# A nanobody against a DUF4440 domain-containing protein

A tryptophan sits in a loop of our target, with an arginine on one side and a phenylalanine on the other. The target is a DUF4440 domain-containing protein from Gammaproteobacteria, and this loop, with nearby helices and strands, forms the site for our nanobody. Every structure and binding outcome here is a computed estimate, and none has been measured.

The target sequence: MKQLSEIRSNWHNSFLRGDVEILKDIEMPSFKAVNELGIECRDARYSTINKRVSDGRWFKSSVYASDVSLDILELGDTCIITGLGEIRSKDSTIRRIFFSEIWIKINEGWKINQIHTSNANI

The starting nanobody: QVQLVESGGGLVQAGGSLRLSCAASGRSFSDDPMGWFRQAPGKEREFVAVVNWDGTGTDYAHSVKGRFTISRDNAKNTVYLQMNSLKPEDTAVYYCAVEVPLWGGRSYYYWGQGTQVTVSS

Co-folded model of the target and the binder:
Amino acid sequence: MKQLSEIRSNWHNSFLRGDVEILKDIEMPSFKAVNELGIECRDARYSTINKRVSDGRWFKSSVYASDVSLDILELGDTCIITGLGEIRSKDSTIRRIFFSEIWIKINEGWKINQIHTSNANI
Amino acid sequence: QVQLVESGGGLVQAGGSLRLSCAASGRSFSDDPMGWFRQAPGKEREFVAVVNWDGTGTDYAHSVKGRFTISRDNAKNTVYLQMNSLKPEDTAVYYCAVEVPLWGGRSYYYWGQGTQVTVSS
């Protein structure tokens, strides 16, 4: 799964940078983000992200994502990734999150179709 | 538990000044944007000001630009709002907020309980 791990890392970095054009390359048109506040469709998220970036209200450049643990279930052209992750700055944890991701392999490569997140205790 | 506690509100004459403070506890917020929102009776809560984690980036609602100044003291885990040239339309409950972007692009907000600001004409 080397190709998937590289694409997933790019997906994490692109989200934290707010790079909507790269997110659009990796996320399926049907992509949904599910969290405590509800369900967001792909394109509605992009407007919000762009506005936050332009307002200086997005993550600072030193912030990064790190997996604490993860489990990968391969189901042919579908991969389900479940785990515990962190968004970090320097030596501090900003958030810990439980996540479930659905990745689908298509002709263009791996794309993400869904992420479900919830807060985890630090 | 995360808590945000505002102070410094009150009654002031138009043209006057107030300084609001918001003390945060439960964890360090030195890596999070912090901000102020307000809600007048019968209106939606509206954005007022935000400051990035190190105090170098700020943004303001158009209606307060040039009159209000947001700042933060990370050693005290505190954000401030200096409000000058106050107008009756600034009358509202002012809320301190910490904005935490979620993976979906929406943000979760930690909110304070609010402090009343009343500007008399």

Numbering is sequential along each chain, with no antibody scheme. At the start, the binder's CDR3 reaches from target Trp58 to a largely hydrophobic pocket around target Trp11 and Phe15, while CDR1 and CDR2 lie along the loop. Every mutation is in the binder, and each trial is compared with the parent, the best design so far.

## Pro101Ile

We begin in CDR3 with Pro101Ile, and the predicted effect is positive. Like proline, isoleucine rests against target Trp58 and Phe59 and makes a backbone hydrogen bond to target Arg95, while binder Trp103 gains contact with target Leu16. The branched side chain may fit the aromatic surface better, though its partners are unchanged. We keep it.

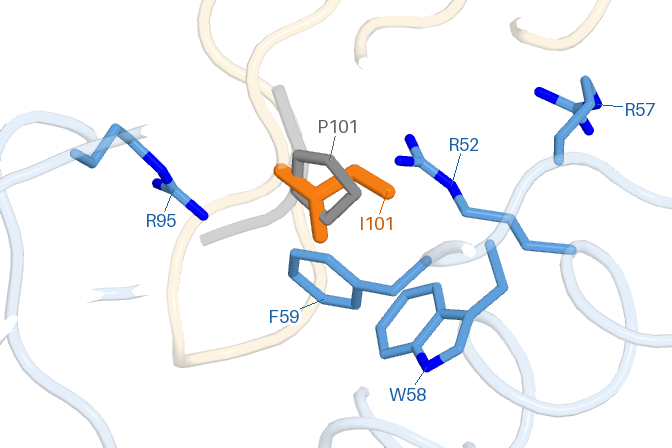
Pro101Ile near target Trp58, Phe59 and Arg95, with the old side chain gray, the new one orange and target residues blue. Dashes in these pictures mark polar contacts in a single prediction; the description keeps to bonds found in a majority of the models.

## Trp103Asp

For Trp103Asp, the predicted effect is negative. The parent's tryptophan nestles among target Trp11, His12, Phe15, Leu16, Ile87 and Ile115, whereas the variant cannot be placed reliably. A small, charged side chain presumably replaces little of that hydrophobic contact. The parent stays.

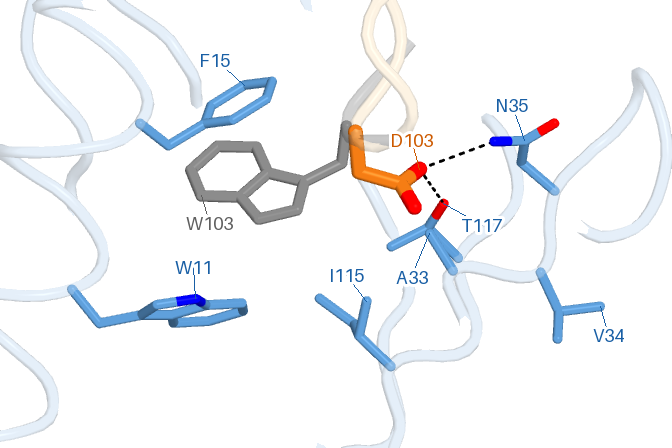
Trp103Asp with target Trp11, Phe15, Asn35 and Ile115.

## Ile101Leu and Trp103Ser

Together, Ile101Leu and Trp103Ser have a strongly negative predicted effect, and we discard them. No dependable binding arrangement emerges. Serine is far too small to fill the tryptophan's pocket, a plausible cause, but the residue against target Trp58 and Phe59 changes shape too.

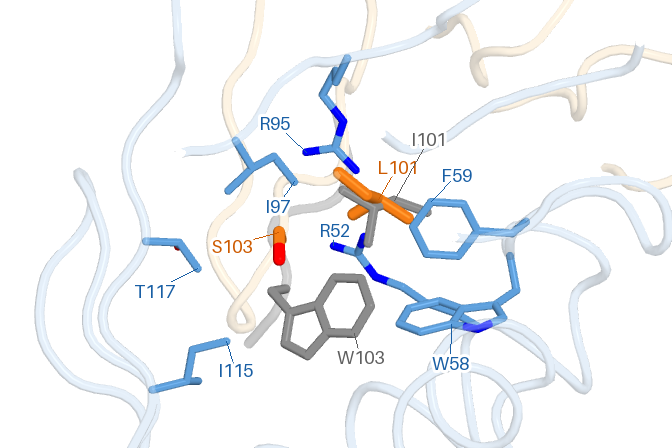
Trp103Ser and Ile101Leu, laid onto the parent's pose, near target Trp58, Phe59 and Ile115.

## Asp31Asn, Pro33Asn and Arg106Gln

Next come Asp31Asn, Pro33Asn and Arg106Gln, whose predicted effect is strongly positive. In CDR1, position 31 exchanges its salt bridge with target Lys60 for a hydrogen bond and loses its bond to target Ser89. Where proline only grazed target Arg57, Asn33 lies against it and hydrogen-bonds to its backbone. In CDR3, Gln106 still touches target Leu37 and Glu40, without arginine's hydrogen bonds.

The new backbone bond is an attractive explanation, but we cannot divide the credit. All three mutations enter the parent.

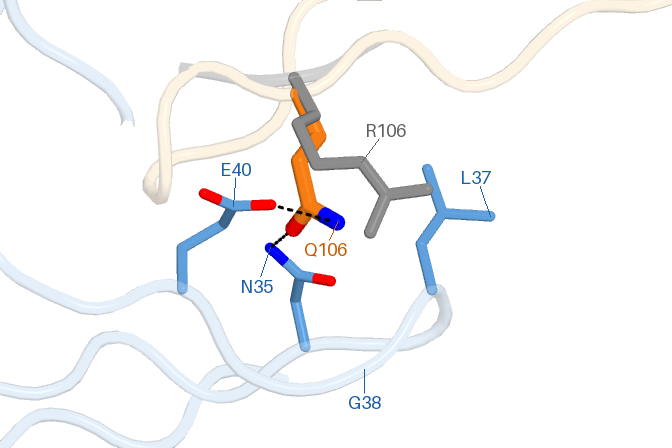
Arg106Gln beside target Asn35, Leu37 and Glu40.

## Asn33Pro and Ile101Leu

Combining Asn33Pro with Ile101Leu gives a large negative predicted effect. Proline has no amide to offer the backbone of target Arg57, and that bond disappears. Leu101 retains isoleucine's contacts and adds target Arg52, so suspicion falls more on position 33, without proof. Neither mutation is kept.

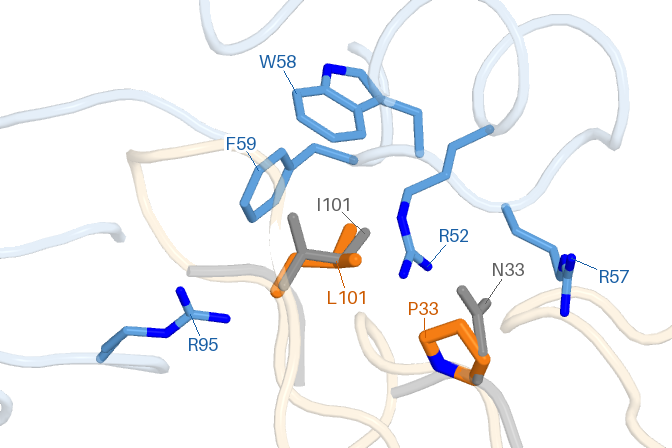
Ile101Leu and Asn33Pro with target Arg57, Trp58 and Phe59.

## Asn31Arg and Trp103Val

With Asn31Arg and Trp103Val, the predicted effect is strongly negative, and the model finds no convincing placement. Arginine would bring positive charge near target Lys60, formerly a hydrogen-bond partner. Valine is hydrophobic but has little of tryptophan's reach into the pocket. Either could hurt, and we drop both.

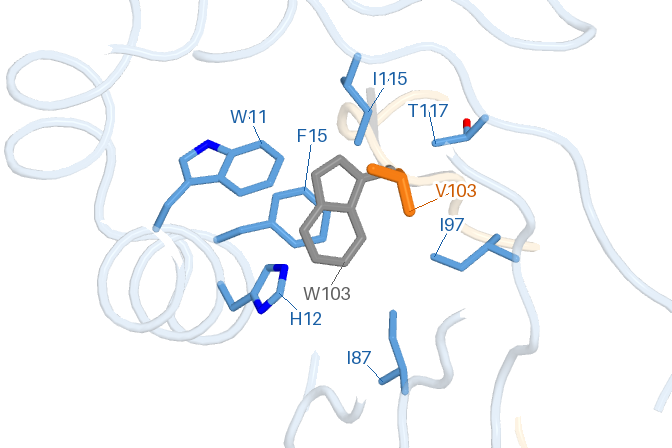
Trp103Val among target Trp11, His12, Phe15 and Ile115.

## Arg27Ile and Ser107Tyr

The predicted effect of Arg27Ile with Ser107Tyr is negative. Position 27 loses a glancing contact with target Ile122. Tyr107 gives up serine's hydrogen bond to target Arg52, leans on target Arg52 and Arg57, and bonds to the latter's backbone. Meanwhile, binder Glu99 loses its salt bridge to Arg52, so the ring may be crowding a useful charge pair. We stay with the parent.

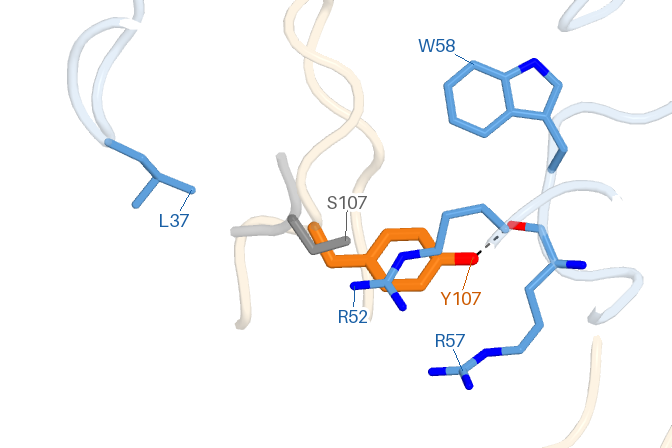
Ser107Tyr beside target Arg52, Arg57 and Trp58.

## Asn52Leu and Val100Leu

Asn52Leu and Val100Leu produce a strongly negative predicted effect and are set aside. In CDR2, leucine touches target Gly56 and Arg57 but cannot reproduce asparagine's hydrogen bond to the Gly56 backbone. Leu100 shifts from target Ile122 to Arg95, and binder Trp53 loses contact with target Trp58 and Phe59. The hold on the loop seems to loosen, although either mutation could contribute.

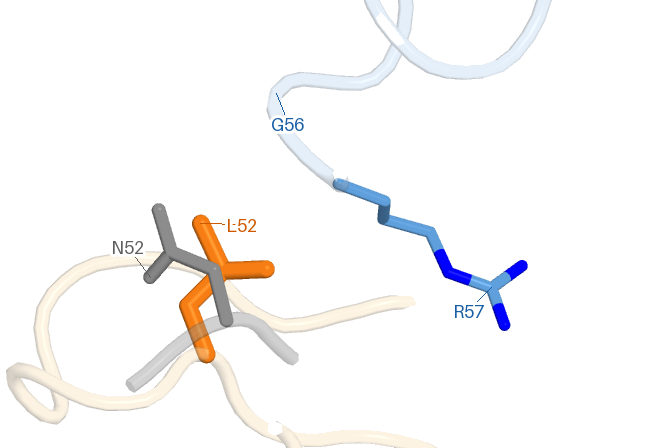
Asn52Leu next to target Gly56 and Arg57.

## Gly57Arg and Ser107Ala

Now we try Gly57Arg with Ser107Ala, for a positive predicted effect. The binder's glycine hardly reached the target, but its new arginine hydrogen-bonds to the backbone of target Ser54 and lies along target Asp55 and Gly56. A positive side chain should suit this helix end, with its exposed carbonyls and aspartate. Ala107 loses serine's bond to target Arg52, so that bond appears dispensable here. Both mutations carry forward, their separate contributions unknown.

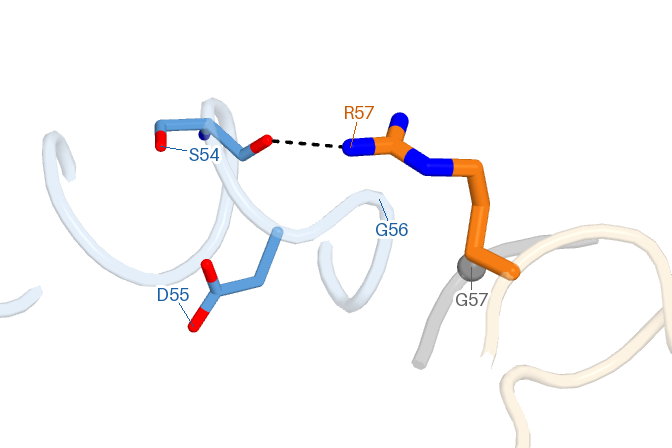
Gly57Arg alongside target Ser54, Asp55 and Gly56.

## Trp53Arg and Gly105Ser

For Trp53Arg and Gly105Ser, the predicted effect is large and negative, so the parent stands. Arg53 retains contact with target Trp58 and Lys60 and adds a bond to the target Gly56 backbone. Ser105 keeps glycine's backbone bond to target Arg52 and adds target Glu40, Arg45 and Thr48 as partners.

These gains do not explain the result. Arginine may sit uneasily beside target Lys60, whose bond to binder Asn31 is lost, or CDR3 may need glycine's flexibility.

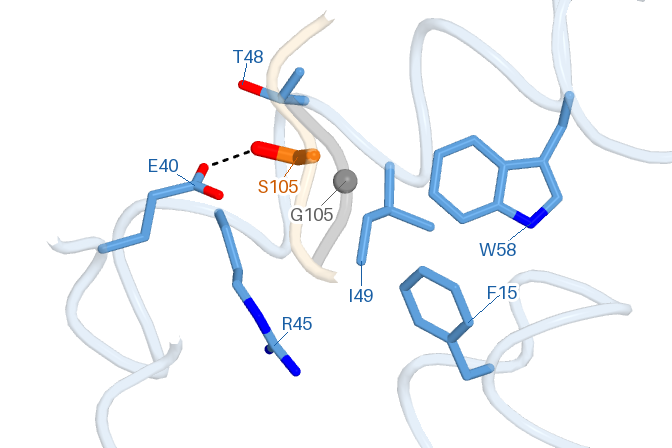
Gly105Ser near target Glu40, Arg45 and Thr48.

## Trp103Asp

On the current parent, Trp103Asp has a negative predicted effect. This time we can see a placement: aspartate hydrogen-bonds to target Asn35 and Thr117 and touches target Ile115, abandoning tryptophan's contacts with target Trp11, His12 and Phe15. The polar bonds apparently fall short of replacing that packing, and tryptophan remains.

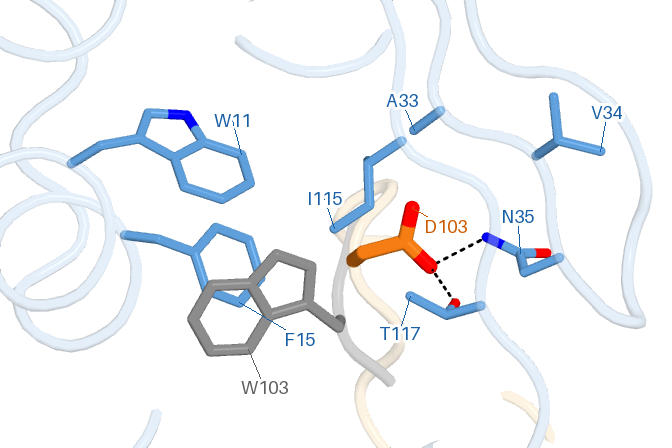
Trp103Asp with target Trp11, Phe15, Asn35 and Thr117.

## Asn52Phe

Asn52Phe alone has a strongly negative predicted effect and is rejected. The ring covers target Asp55, Gly56 and Arg57, but the hydrogen bond to the Gly56 backbone goes, as does binder Asn33's hold on target Arg57. Taken with the leucine variant, this suggests that position 52 needs a compact polar group.

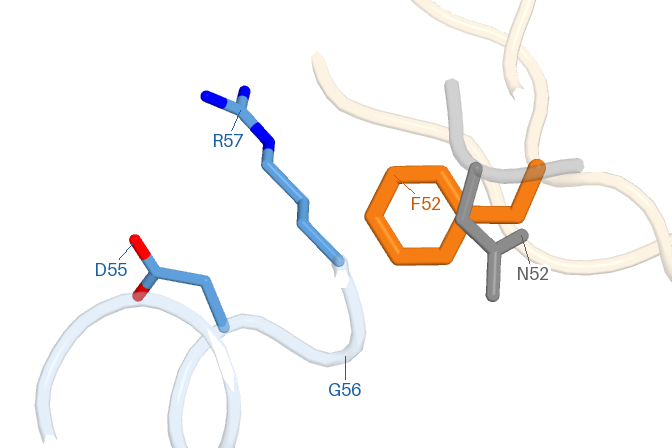
Asn52Phe against target Asp55, Gly56 and Arg57.

## Asn33Asp

The predicted effect of Asn33Asp is strongly negative. Aspartate gains a salt bridge with target Arg57 but loses the hydrogen bond to its backbone. Asparagine can donate a hydrogen bond, whereas the side chains of aspartate and proline cannot, which may explain both results. We retain asparagine.

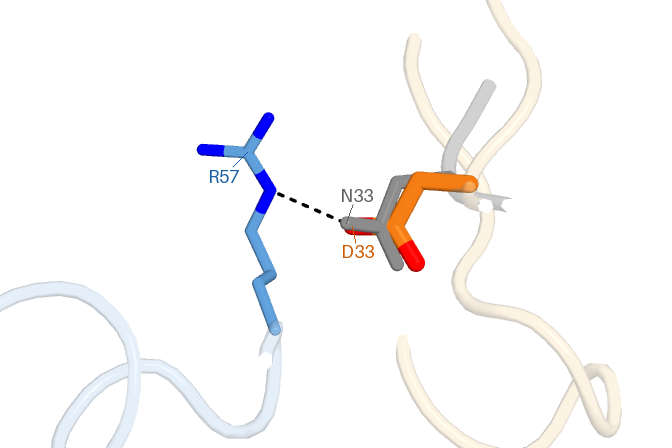
Asn33Asp beside target Arg57.

## Ser30Gln, Glu99Lys and Gly105Asp

Ser30Gln, Glu99Lys and Gly105Asp together have a strongly negative predicted effect, leaving no trustworthy model of the complex. Ser30 had no lasting target contact, and Gly105 bonded to target Arg52 through its backbone. Glu99 paired with target Arg52 and Arg57, which should repel lysine. That reversal is a likely culprit, though untested alone, and we keep none of the three.

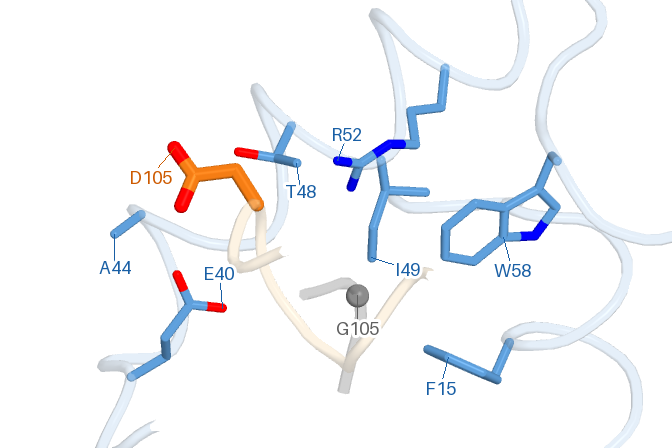
Gly105Asp, laid onto the parent's pose, near target Glu40, Thr48 and Arg52.

## Glu99Leu

With Glu99Leu by itself, the predicted effect is strongly negative. Both salt bridges, to target Arg52 and Arg57, vanish, and leucine finds no stable partner. Simply removing the charge appears costly, even without reversing it. Glutamate stays.

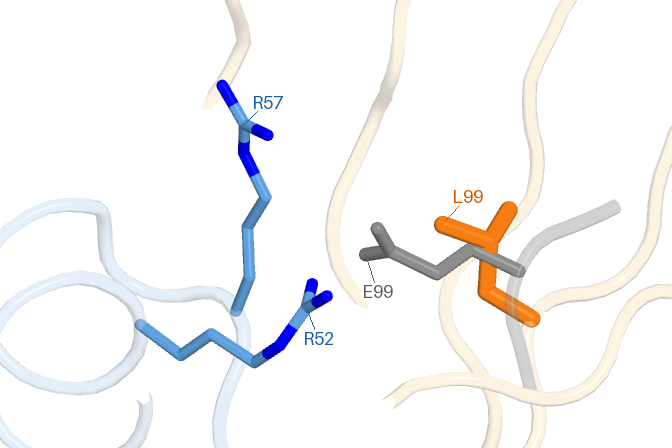
Glu99Leu with target Arg52 and Arg57.

## Arg57Leu, Ile101Leu and Tyr110Leu

Three leucines, Arg57Leu, Ile101Leu and Tyr110Leu, give a negative predicted effect. Binder Leu57 still touches target Gly56 but loses target Ser54 and Asp55. Leu110 gives up tyrosine's contact with target Ile122, while Leu101 keeps isoleucine's partners. The losses at 57 and 110 offer the readier explanation, and the parent is unchanged.

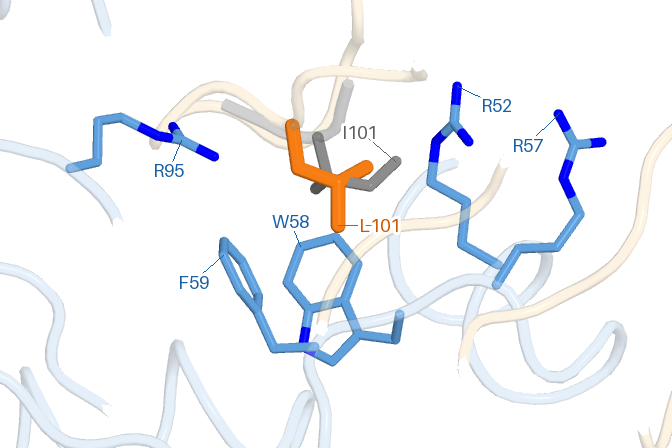
Ile101Leu near target Arg52, Trp58, Phe59 and Arg95.

## Val100Ile and Tyr108Lys

For Val100Ile with Tyr108Lys, the predicted effect is positive. Valine touched target Ile122, and the longer isoleucine reaches target Arg95 as well. Lys108 keeps tyrosine's contact with target Leu37 and trades target Ile122 for a salt bridge with target Glu36. Extra packing and complementary charge could both help, and the pair joins the parent.

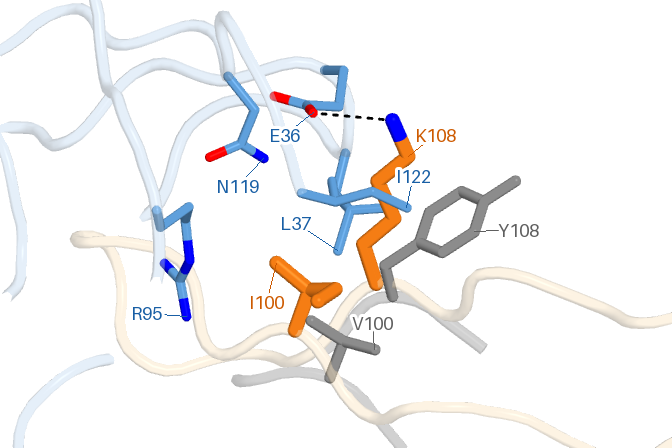
Tyr108Lys and Val100Ile with target Glu36, Leu37, Arg95 and Ile122.

## Ser28Thr and Trp103Asp

Ser28Thr with Trp103Asp has an essentially neutral predicted effect. Neither residue at 28 holds a steady target contact. Asp103 again forgoes tryptophan's aromatic partners and hydrogen-bonds to target Asn35 and Thr117, now also bonding to the target Val34 backbone and touching target Ala33. This fuller polar network may compensate, so the cost of losing tryptophan seems to depend on context. Without a gain, we keep the parent.

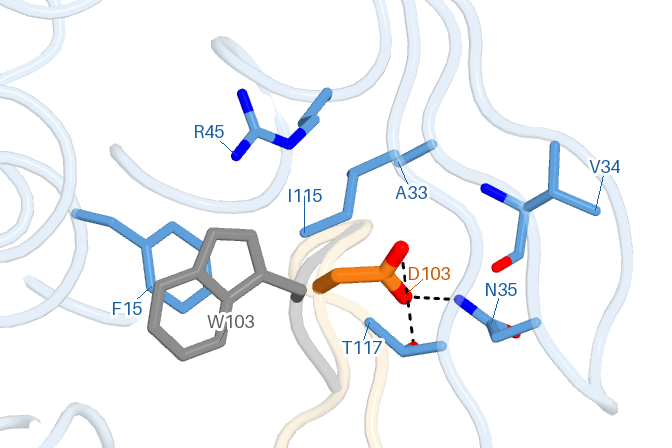
Ser28Thr's companion mutation, Trp103Asp, with target Ala33, Val34, Asn35 and Thr117.

## What this target wants

The best design carries Asp31Asn, Pro33Asn, Gly57Arg, Val100Ile, Pro101Ile, Arg106Gln, Ser107Ala and Tyr108Lys. Its predicted binding is far better than the starting nanobody's, and its interface is modelled with confidence.

Its sequence: QVQLVESGGGLVQAGGSLRLSCAASGRSFSNDNMGWFRQAPGKEREFVAVVNWDGTRTDYAHSVKGRFTISRDNAKNTVYLQMNSLKPEDTAVYYCAVEIILWGGQAKYYWGQGTQVTVSS

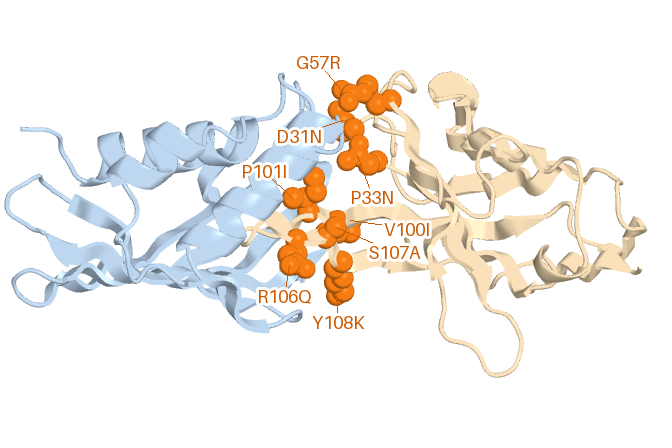
The final complex, with the target pale blue, the binder pale orange and side chains that differ from the start as orange spheres.

The predictions favor a binder that reads the target loop's backbone with small amides: Asn33 to target Arg57 and Asn52 to target Gly56. They favor glutamate at binder position 99, between target Arg52 and Arg57, and isoleucine at 101, against target Trp58 and Phe59. Tryptophan at 103 is the safest choice for the pocket around target Trp11 and Phe15, although aspartate draws level in one setting.

Around that core, with support only from combined mutations, they favor binder Arg57 at the helix end, Lys108 by target Glu36, Ile100 by target Arg95 and Ile122, neutral amides at 31 and 106, and a small residue at 107.

They disfavor removing the charge at binder position 99, placing hydrophobic bulk at 52, or giving up the hydrogen-bond donor at 33, even for a salt bridge.